# Nanobody variants against an HTH hxlR-type protein

The target was an HTH hxlR-type domain-containing protein from Bacteroidota.

Target sequence: MAKDFSKKKLCTDRCPLRIVMDRFGDKWSILIIMALSENGIMRFNELSTCIDGISLKVLSSTLRALEEDGFITRTVYPEVPPRVEYELSSIGHEMVPYIKEISEWAIRNFRTKLL

Starting nanobody: EVQLVESGGGLVQPGGSLRLSCAASGRTSRINSMAWYRQAPGKGRELVAGITRNGRTNYADSVKGRFTISRDNAKNTLYLQMNSLRPEDTAVYYCAALRQFFLHDLLKYDELFDYWGQGTLVTVSS

Computed backbone of the complex, before any changes:
Amino acid sequence: MAKDFSKKKLCTDRCPLRIVMDRFGDKWSILIIMALSENGIMRFNELSTCIDGISLKVLSSTLRALEEDGFITRTVYPEVPPRVEYELSSIGHEMVPYIKEISEWAIRNFRTKLL
Amino acid sequence: EVQLVESGGGLVQPGGSLRLSCAASGRTSRINSMAWYRQAPGKGRELVAGITRNGRTNYADSVKGRFTISRDNAKNTLYLQMNSLRPEDTAVYYCAALRQFFLHDLLKYDELFDYWGQGTLVTVSS
Repeated sequence: MAKDFSKKKLCTDRCPLRIVMDRFGDKWSILIIMALSENGIMRFNELSTCIDGISLKVLSSTLRALEEDGFITRTVYPEVPPRVEYELSSIGHEMVPYIKEISEWAIRNFRTKLL
Repeated sequence: EVQLVESGGGLVQPGGSLRLSCAASGRTSRINSMAWYRQAPGKGRELVAGITRNGRTNYADSVKGRFTISRDNAKNTLYLQMNSLRPEDTAVYYCAALRQFFLHDLLKYDELFDYWGQGTLVTVSS
């Protein structure tokens, strides 16, 4: 069967390894995942207030990337005006323990600002 | 700019109670998590209790069941109710605040905290 021919395309723009590196290499993605993990379902303005230093443009583009990569779910409720909510997907929830482990490893092994 | 001022420390007998307060002022809308830390003479600074903006808490094992952290967002004030005090609870207690969001499990790492109070002394002695 010819199913293995699709493996050559897994390491392009949608390669699983690149998706992971893009999210772990982006602090805003990590902060959004952590905020949704701790607070549950959130709206755009709640995320903007929760994450210190993020611009509205960066928050919007980062949420779009996280949704496209499957880490969050965006839900639009047909109200007037529409209510838009964000929450972690199952894959997004599964990422949180790894974020915690890397954070603890970094704290254990590196000084950040004490000197 | 956030300023933290602790109060409520003092001398108390074993088995007694104290309630610590920490008044936050300045850009308090930028505060996410707050915590109480303590440092006994000759010891490192350790977490006593932490609380996120949404009320999730983290307690040191040594104080679970005896201490309760709470937060009044309207007054920008953090509290620590300390019951059943023991001599080993003797320390300077510090209020700390964190601007950026982090998982509540990470509040035990004092390197994350941006703002610190000057401390209030609690002495538990006969």

All structures and binding outcomes here were predicted by computer, not measured.

1. The first variant swapped nanobody Leu103 to Val, Tyr109 to Trp and Leu112 to Ile, all in CDR3. Leu103 had rested against target Met34, Glu38, Val96 and Lys100, and Tyr109 against target Glu104 and Ile107, which Leu112 grazed. The combination was computed to be strongly unfavorable. No reliable binding pose emerged, leaving the cause unclear.

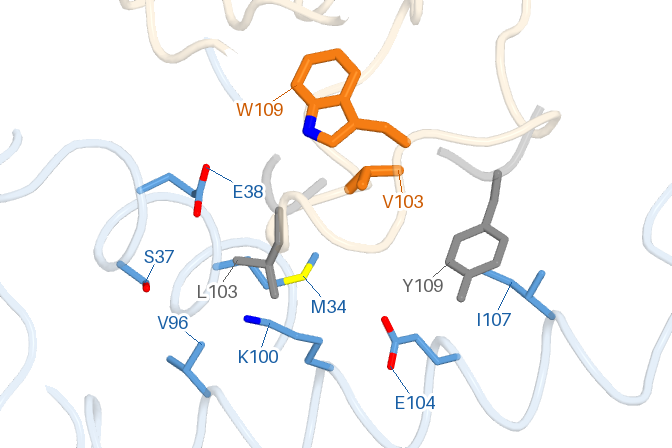
Leu103 to Val and Tyr109 to Trp, overlaid on the earlier pose near target Met34 and Glu104, with old side chains gray, new ones orange and target residues blue. Here and below, any dashes link polar atoms that lie close in one sampled model; some don't hold up in repeat predictions, and the text doesn't count them.

2. Asn54 to His and Arg56 to Asn in CDR2 accompanied Gln100 to Arg and His104 to Val. Asn54, Gln100 and His104 had hydrogen-bonded to target Asn39, the Asp52 backbone and Glu38, respectively, while Arg56 brushed target Ser37 and Glu38. The prediction was unfavorable. The complex could not be placed confidently, but disturbed hydrogen bonds were a plausible cost.

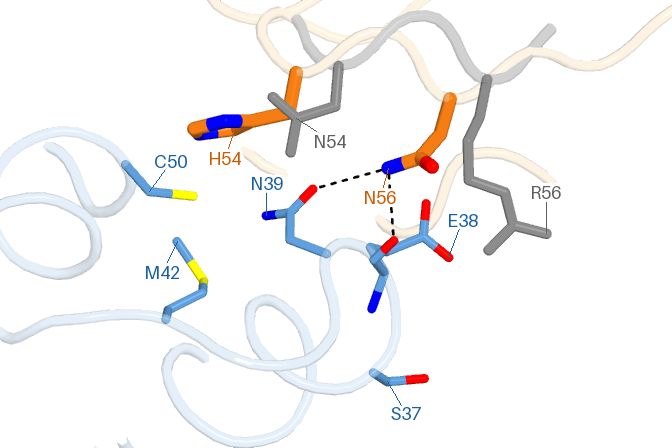
Asn54 to His and Arg56 to Asn near target Glu38 and Asn39.

3. Tyr109 to Ala removed the ring lying against target Glu104 and Ile107. This alone was computed to be highly unfavorable. The pose became uncertain; a methyl group probably covered too little of that helix.

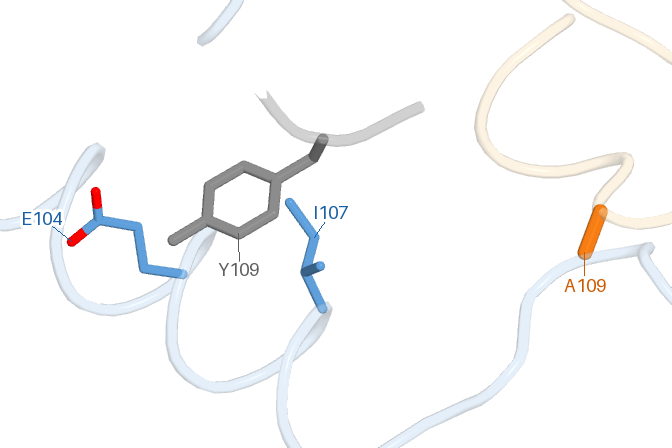
Tyr109 to Ala, overlaid on the earlier pose beside target Glu104 and Ile107.

4. Tyr109 to Asp replaced the same ring with a short acid. It too came out strongly unfavorable, without a dependable pose. Lost packing could explain both results, with repulsion from target Glu104 a possible extra penalty here.

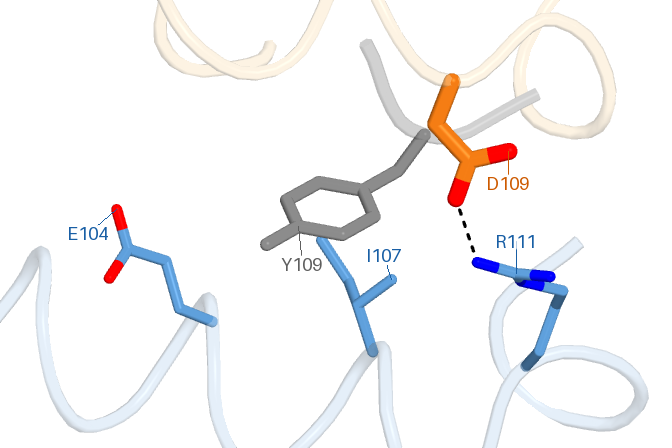
Tyr109 to Asp beside target Glu104, Ile107 and Arg111.

5. Leu103 to Phe came with Asp105 to Ser and Glu111 to Ser. Leu103 had occupied the patch around target Met34 and Val96, Asp105 had formed a salt bridge with target Lys100, and Glu111 had skimmed target Ile107 and Lys113. Computed to be favorable, this became the working design. Phe103 kept the leucine's contacts and reached target Ile99, perhaps offsetting the lost salt bridge, as neither serine made firm contact.

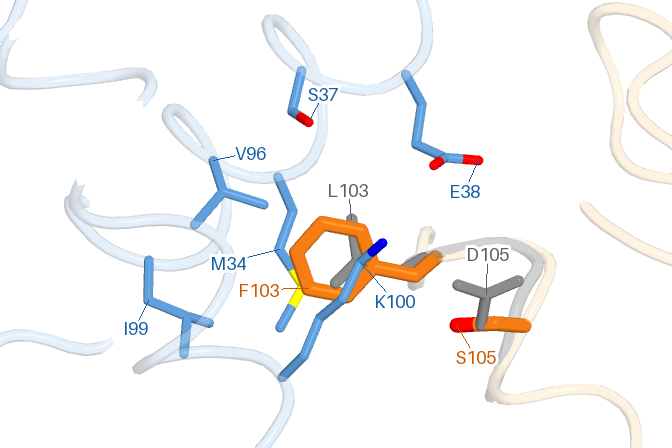
Leu103 to Phe and Asp105 to Ser near target Met34, Ile99 and Lys100.

6. Next came Arg53 to Thr, Arg99 to Tyr and Phe103 to Leu. Arg53 had grazed target Thr49 and Cys50, Arg99 had grazed target Asp52, and Phe103 had covered the target's Met34 patch. The computed effect was very unfavorable. With no trustworthy pose, the contacts offered no explanation.

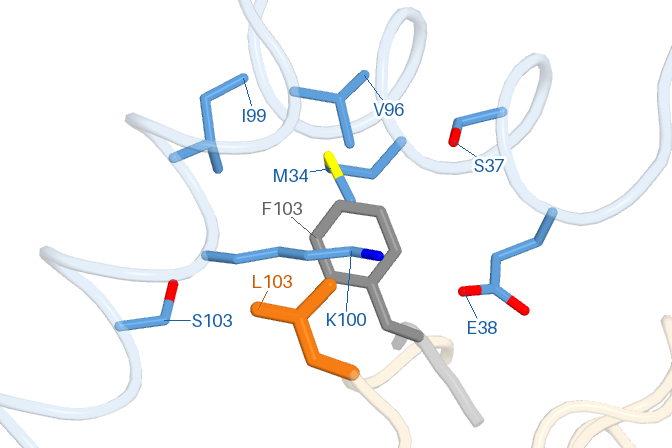
Phe103 to Leu among target Met34, Val96 and Ile99.

7. Phe103 to Leu alone removed the ring touching target Met34, Glu38, Val96, Ile99 and Lys100. The swap was computed to be unfavorable. Leucine no longer packed against target Val96 or Ile99, suggesting that the larger side chain filled this hydrophobic patch better in this background.

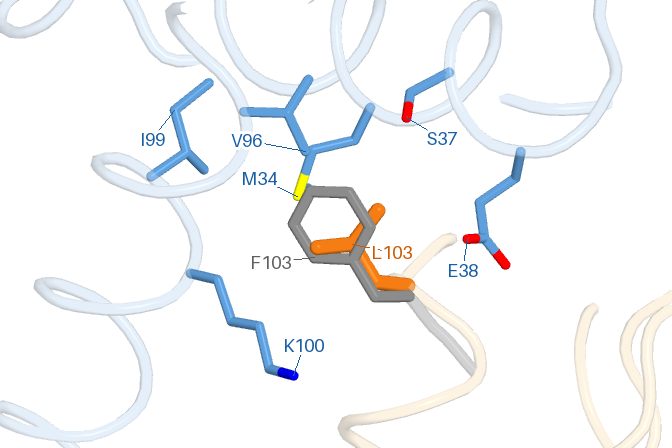
Phe103 to Leu beside target Val96, Ile99 and Lys100.

8. This variant combined Gln100 to Val, Phe102 to Tyr, Phe103 to Gln and Leu106 to Met. Gln100 had contacted target Leu31 and Asp52, both phenylalanines target Met34, and Leu106 target Glu104. The prediction was strongly unfavorable. No clear pose formed; possible causes included valine's inability to make a side-chain hydrogen bond and a polar glutamine in a hydrophobic patch.

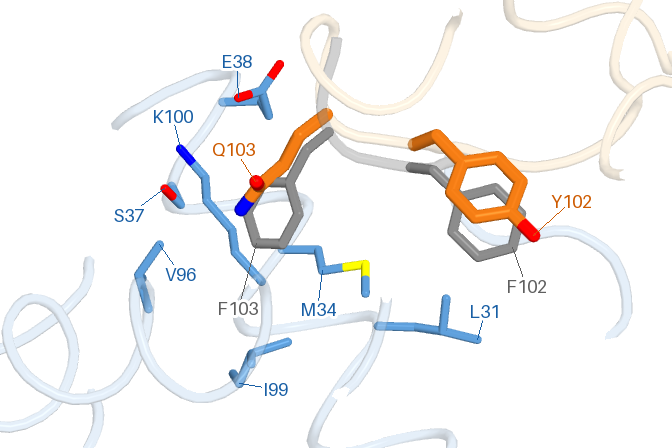
Phe103 to Gln and Phe102 to Tyr, overlaid on the earlier pose near target Met34 and Val96.

9. Phe101 to Pro replaced a ring touching target Met34, Ala35, Glu38, Asn39 and Cys50. It was computed to be favorable and was carried forward. Proline kept target Ala35 and Cys50 and added Leu31 and Ile51. Nanobody Phe102 gained packing against target Ser103 and Ile107, and Tyr109 a hydrogen bond to target Glu104. Proline's constrained backbone may have settled CDR3 into a better-fitting shape.

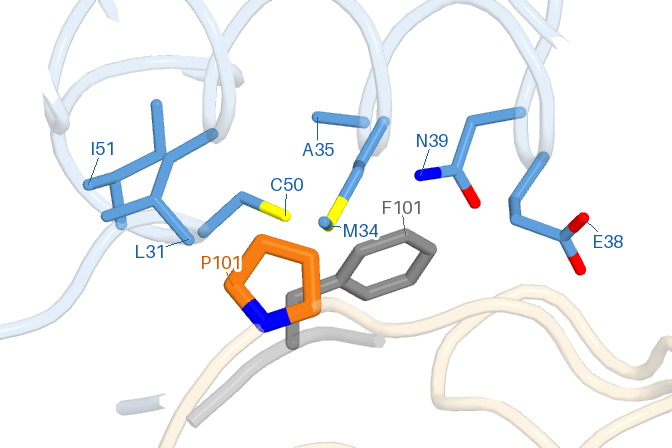
Phe101 to Pro among target Leu31, Ala35, Cys50 and Ile51.

10. Arg30 to Asp in CDR1 joined Phe113 to Val and Asp114 to Glu. Arg30 had formed a salt bridge with target Asp52, and Asp114 with target Lys113, while Phe113 had no consistent partner. The set was computed to be highly unfavorable. Although the pose was unresolved, putting an acid opposite target Asp52 probably contributed.

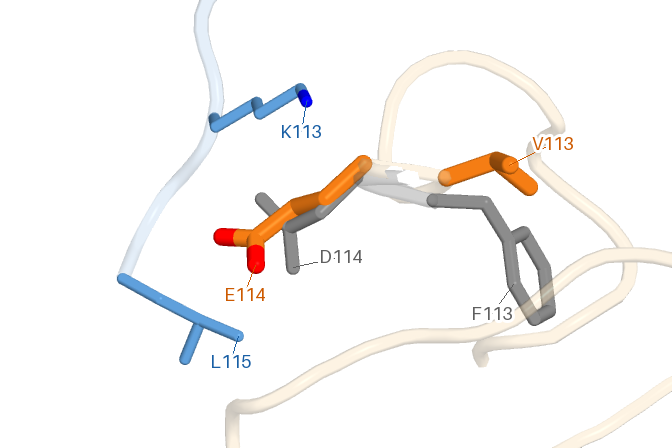
Asp114 to Glu and Phe113 to Val, overlaid on the earlier pose near target Lys113 and Leu115.

11. Arg53 to Tyr, Phe102 to Pro and Asp114 to Ser followed. Arg53 had brushed target Thr49, Phe102 had lain against target Met34, Ser103, Ile107 and Leu114, and Asp114 had paired with target Lys113. The result was very unfavorable, with no convincing pose. A second consecutive proline might have distorted the loop, though that swap was not isolated.

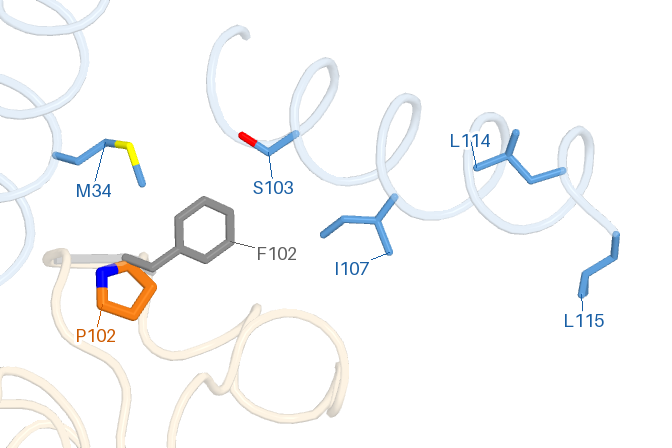
Phe102 to Pro near target Met34, Ser103 and Ile107.

12. The swaps were Arg30 to Lys, Leu106 to Arg and Leu112 to Val, at positions touching target Asp52, Glu104 and Ile107, respectively. Together they were computed to be strongly unfavorable. Lys30 and Val112 kept their partners. Arg106 bridged to target Glu104 but sat near the positive target Lys100, and nanobody Phe102 lost target Ile107. Repulsion and lost packing may have outweighed the new bridge.

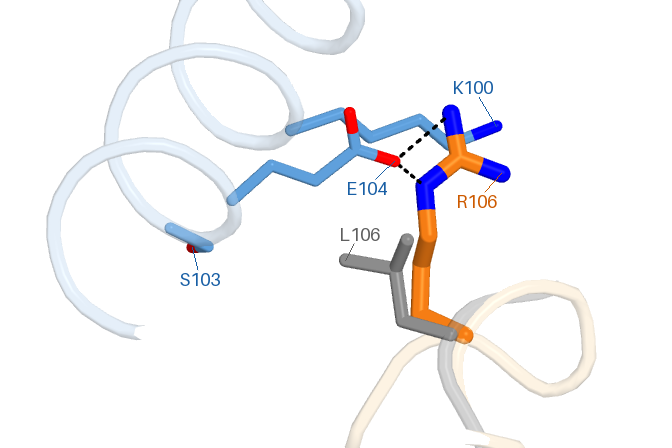
Leu106 to Arg beside target Lys100, Ser103 and Glu104.

13. Phe102 to Val and Phe103 to Leu came with Ser105 to Asp and Leu112 to Ile. Both rings had contacted target Met34 and nearby residues, Ser105 had grazed target Lys100, and Leu112 had rested on target Ile107. The prediction was favorable, and all four entered the working design. Val102 made only light contact, Leu103 packed against target Met34, Val96 and Lys100, and Ile112 kept its partner. Asp105 regained its salt bridge to target Lys100, Arg53 hydrogen-bonded to the target's Thr49 backbone, and Leu106 met target Ser103. These gains plausibly compensated for the smaller side chains.

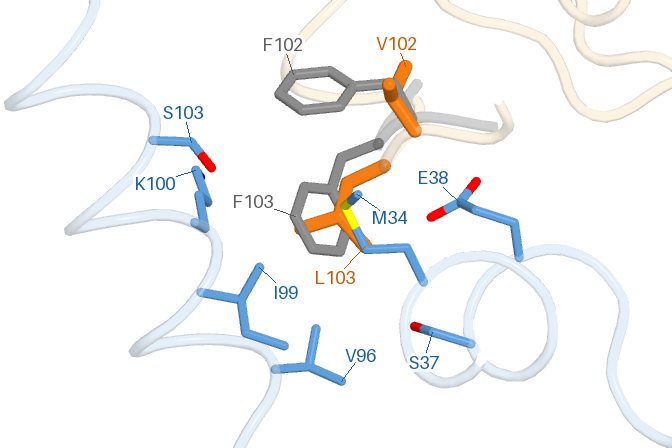
Phe103 to Leu and Phe102 to Val near target Met34, Val96 and Lys100.

14. Arg30 to Lys, Pro101 to Phe, Leu103 to Phe and Ser111 to Glu were combined. On the target, the old residues had respectively paired with Asp52, nestled by Leu31 and Ile51, covered Met34 and skimmed Ile107. The variant was computed to be very unfavorable. Glu111 bridged to target Arg111 and Phe103 reached target Ile99, but Lys30 made no salt bridge, Phe101 missed target Leu31 and Ile51, and Arg53 lost its hydrogen bond. A looser hold around the target's Asp52 loop was a likely cause.

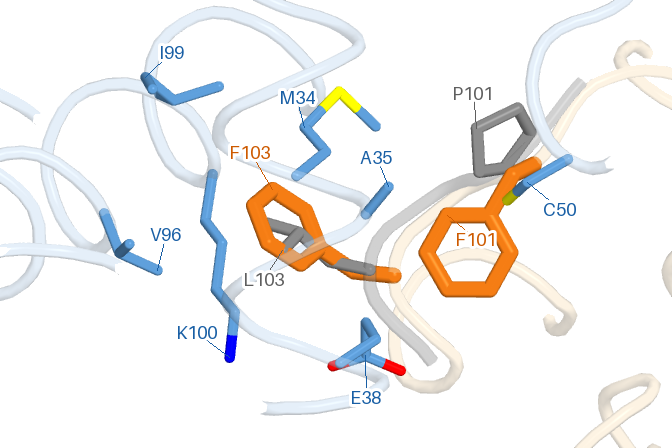
Leu103 to Phe and Pro101 to Phe near target Met34, Ala35 and Cys50.

15. Arg56 to Tyr accompanied Leu103 to His, Leu106 to Asn and Ile112 to Leu. Arg56 had formed a salt bridge with target Glu38, and the others had packed against the target's Met34 patch, Ser103 and Ile107, respectively. A strongly unfavorable prediction followed, without a settled pose. Removing a charge pair while making two hydrophobic contacts polar could account for it.

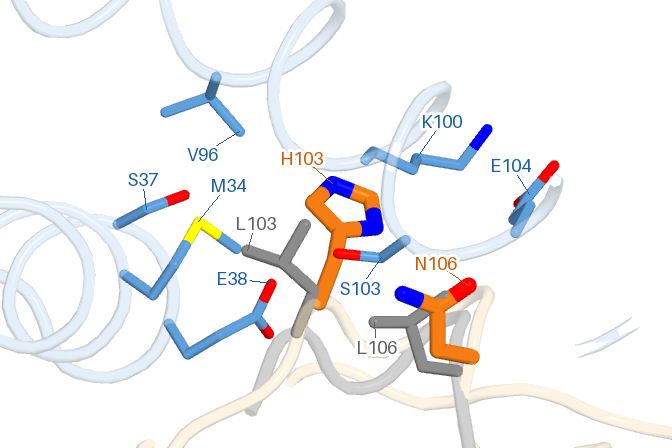
Leu103 to His and Leu106 to Asn near target Met34, Lys100 and Ser103.

16. This variant carried Arg30 to His, Gln100 to Tyr and Tyr109 to Met. Arg30 and Gln100 had both held target Asp52, while Tyr109 engaged target Glu104 and Ile107. It was computed to be highly unfavorable. The binding geometry was uncertain, but two separate anchors may have weakened at once.

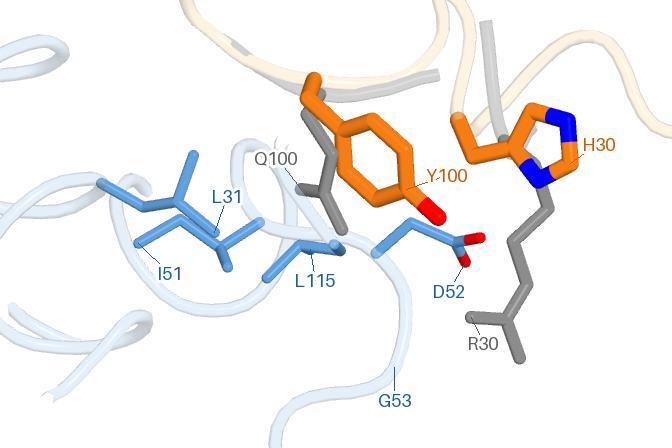
Gln100 to Tyr and Arg30 to His near target Leu31 and Asp52.

17. Asn32 to Tyr, Arg53 to Phe and Gln100 to Asn joined Leu103 to Phe. The first three had hydrogen-bonded to the target backbone at Cys50, Thr49 and Asp52, respectively, and Leu103 had covered target Met34. The computed outcome was very unfavorable. Tyr32 bonded to target Asn39 instead, Phe53 had no stable contact, and Asn100 kept its bond but packed less. Phe103 touched more of its patch, apparently too little compensation for the disrupted backbone contacts.

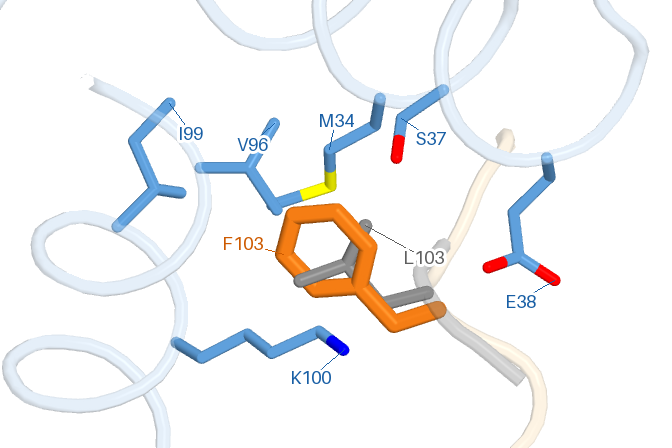
Leu103 to Phe among target Met34, Ser37 and Ile99.

18. Tyr109 to Asn replaced the side chain that packed against target Glu104 and Ile107 and hydrogen-bonded to the former. The swap was computed to be unfavorable. Asn109 retained only target Ile107, while nanobody Leu106 and Lys108 picked up target Glu104. Asparagine was probably too short to span both partners.

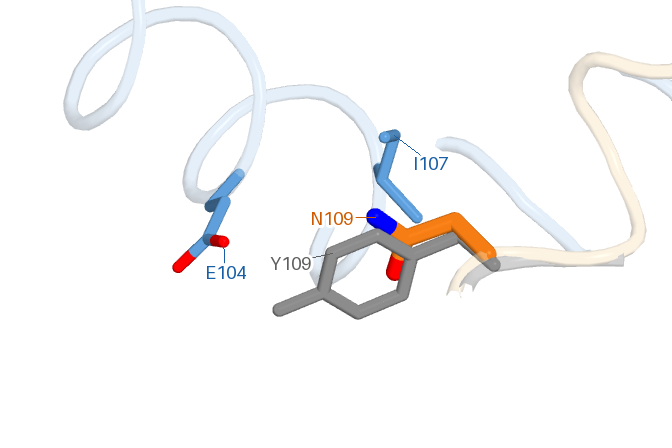
Tyr109 to Asn beside target Glu104 and Ile107.

Variant 13 was the best overall, with predicted binding far more favorable than the start's and a confidently modelled interface. Its net swaps were Phe101 to Pro, Phe102 to Val, Glu111 to Ser and Leu112 to Ile.

Final nanobody: EVQLVESGGGLVQPGGSLRLSCAASGRTSRINSMAWYRQAPGKGRELVAGITRNGRTNYADSVKGRFTISRDNAKNTLYLQMNSLRPEDTAVYYCAALRQPVLHDLLKYDSIFDYWGQGTLVTVSS

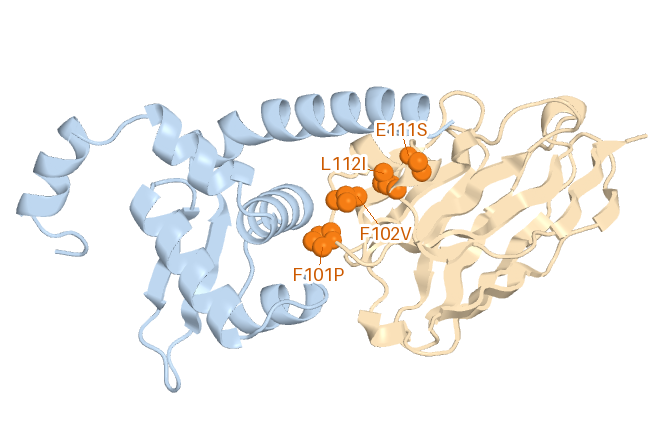
The final complex, with the target pale blue, the nanobody pale orange and side chains differing from the start as orange spheres.

The predictions favored a nanobody with proline at 101, against target Leu31, Ala35, Cys50 and Ile51, and tyrosine at 109, spanning target Glu104 and Ile107. Single swaps supported both. Nanobody position 103 suited a sizeable hydrophobic side chain facing target Met34 and Val96: phenylalanine beat leucine in the direct comparison, although the best design carried leucine.

Evidence for the surrounding polar contacts came only from combined swaps. The favored arrangement had nanobody Arg30 and Arg99 opposite target Asp52, Arg56 and His104 at target Glu38, and Asp105 at target Lys100, with nanobody Asn32, Arg53 and Gln100 bonding to the target backbone. The predictions argued against shortening Tyr109 and, more tentatively, against an acid at nanobody position 30, polar residues at 103 or a positive charge at 106.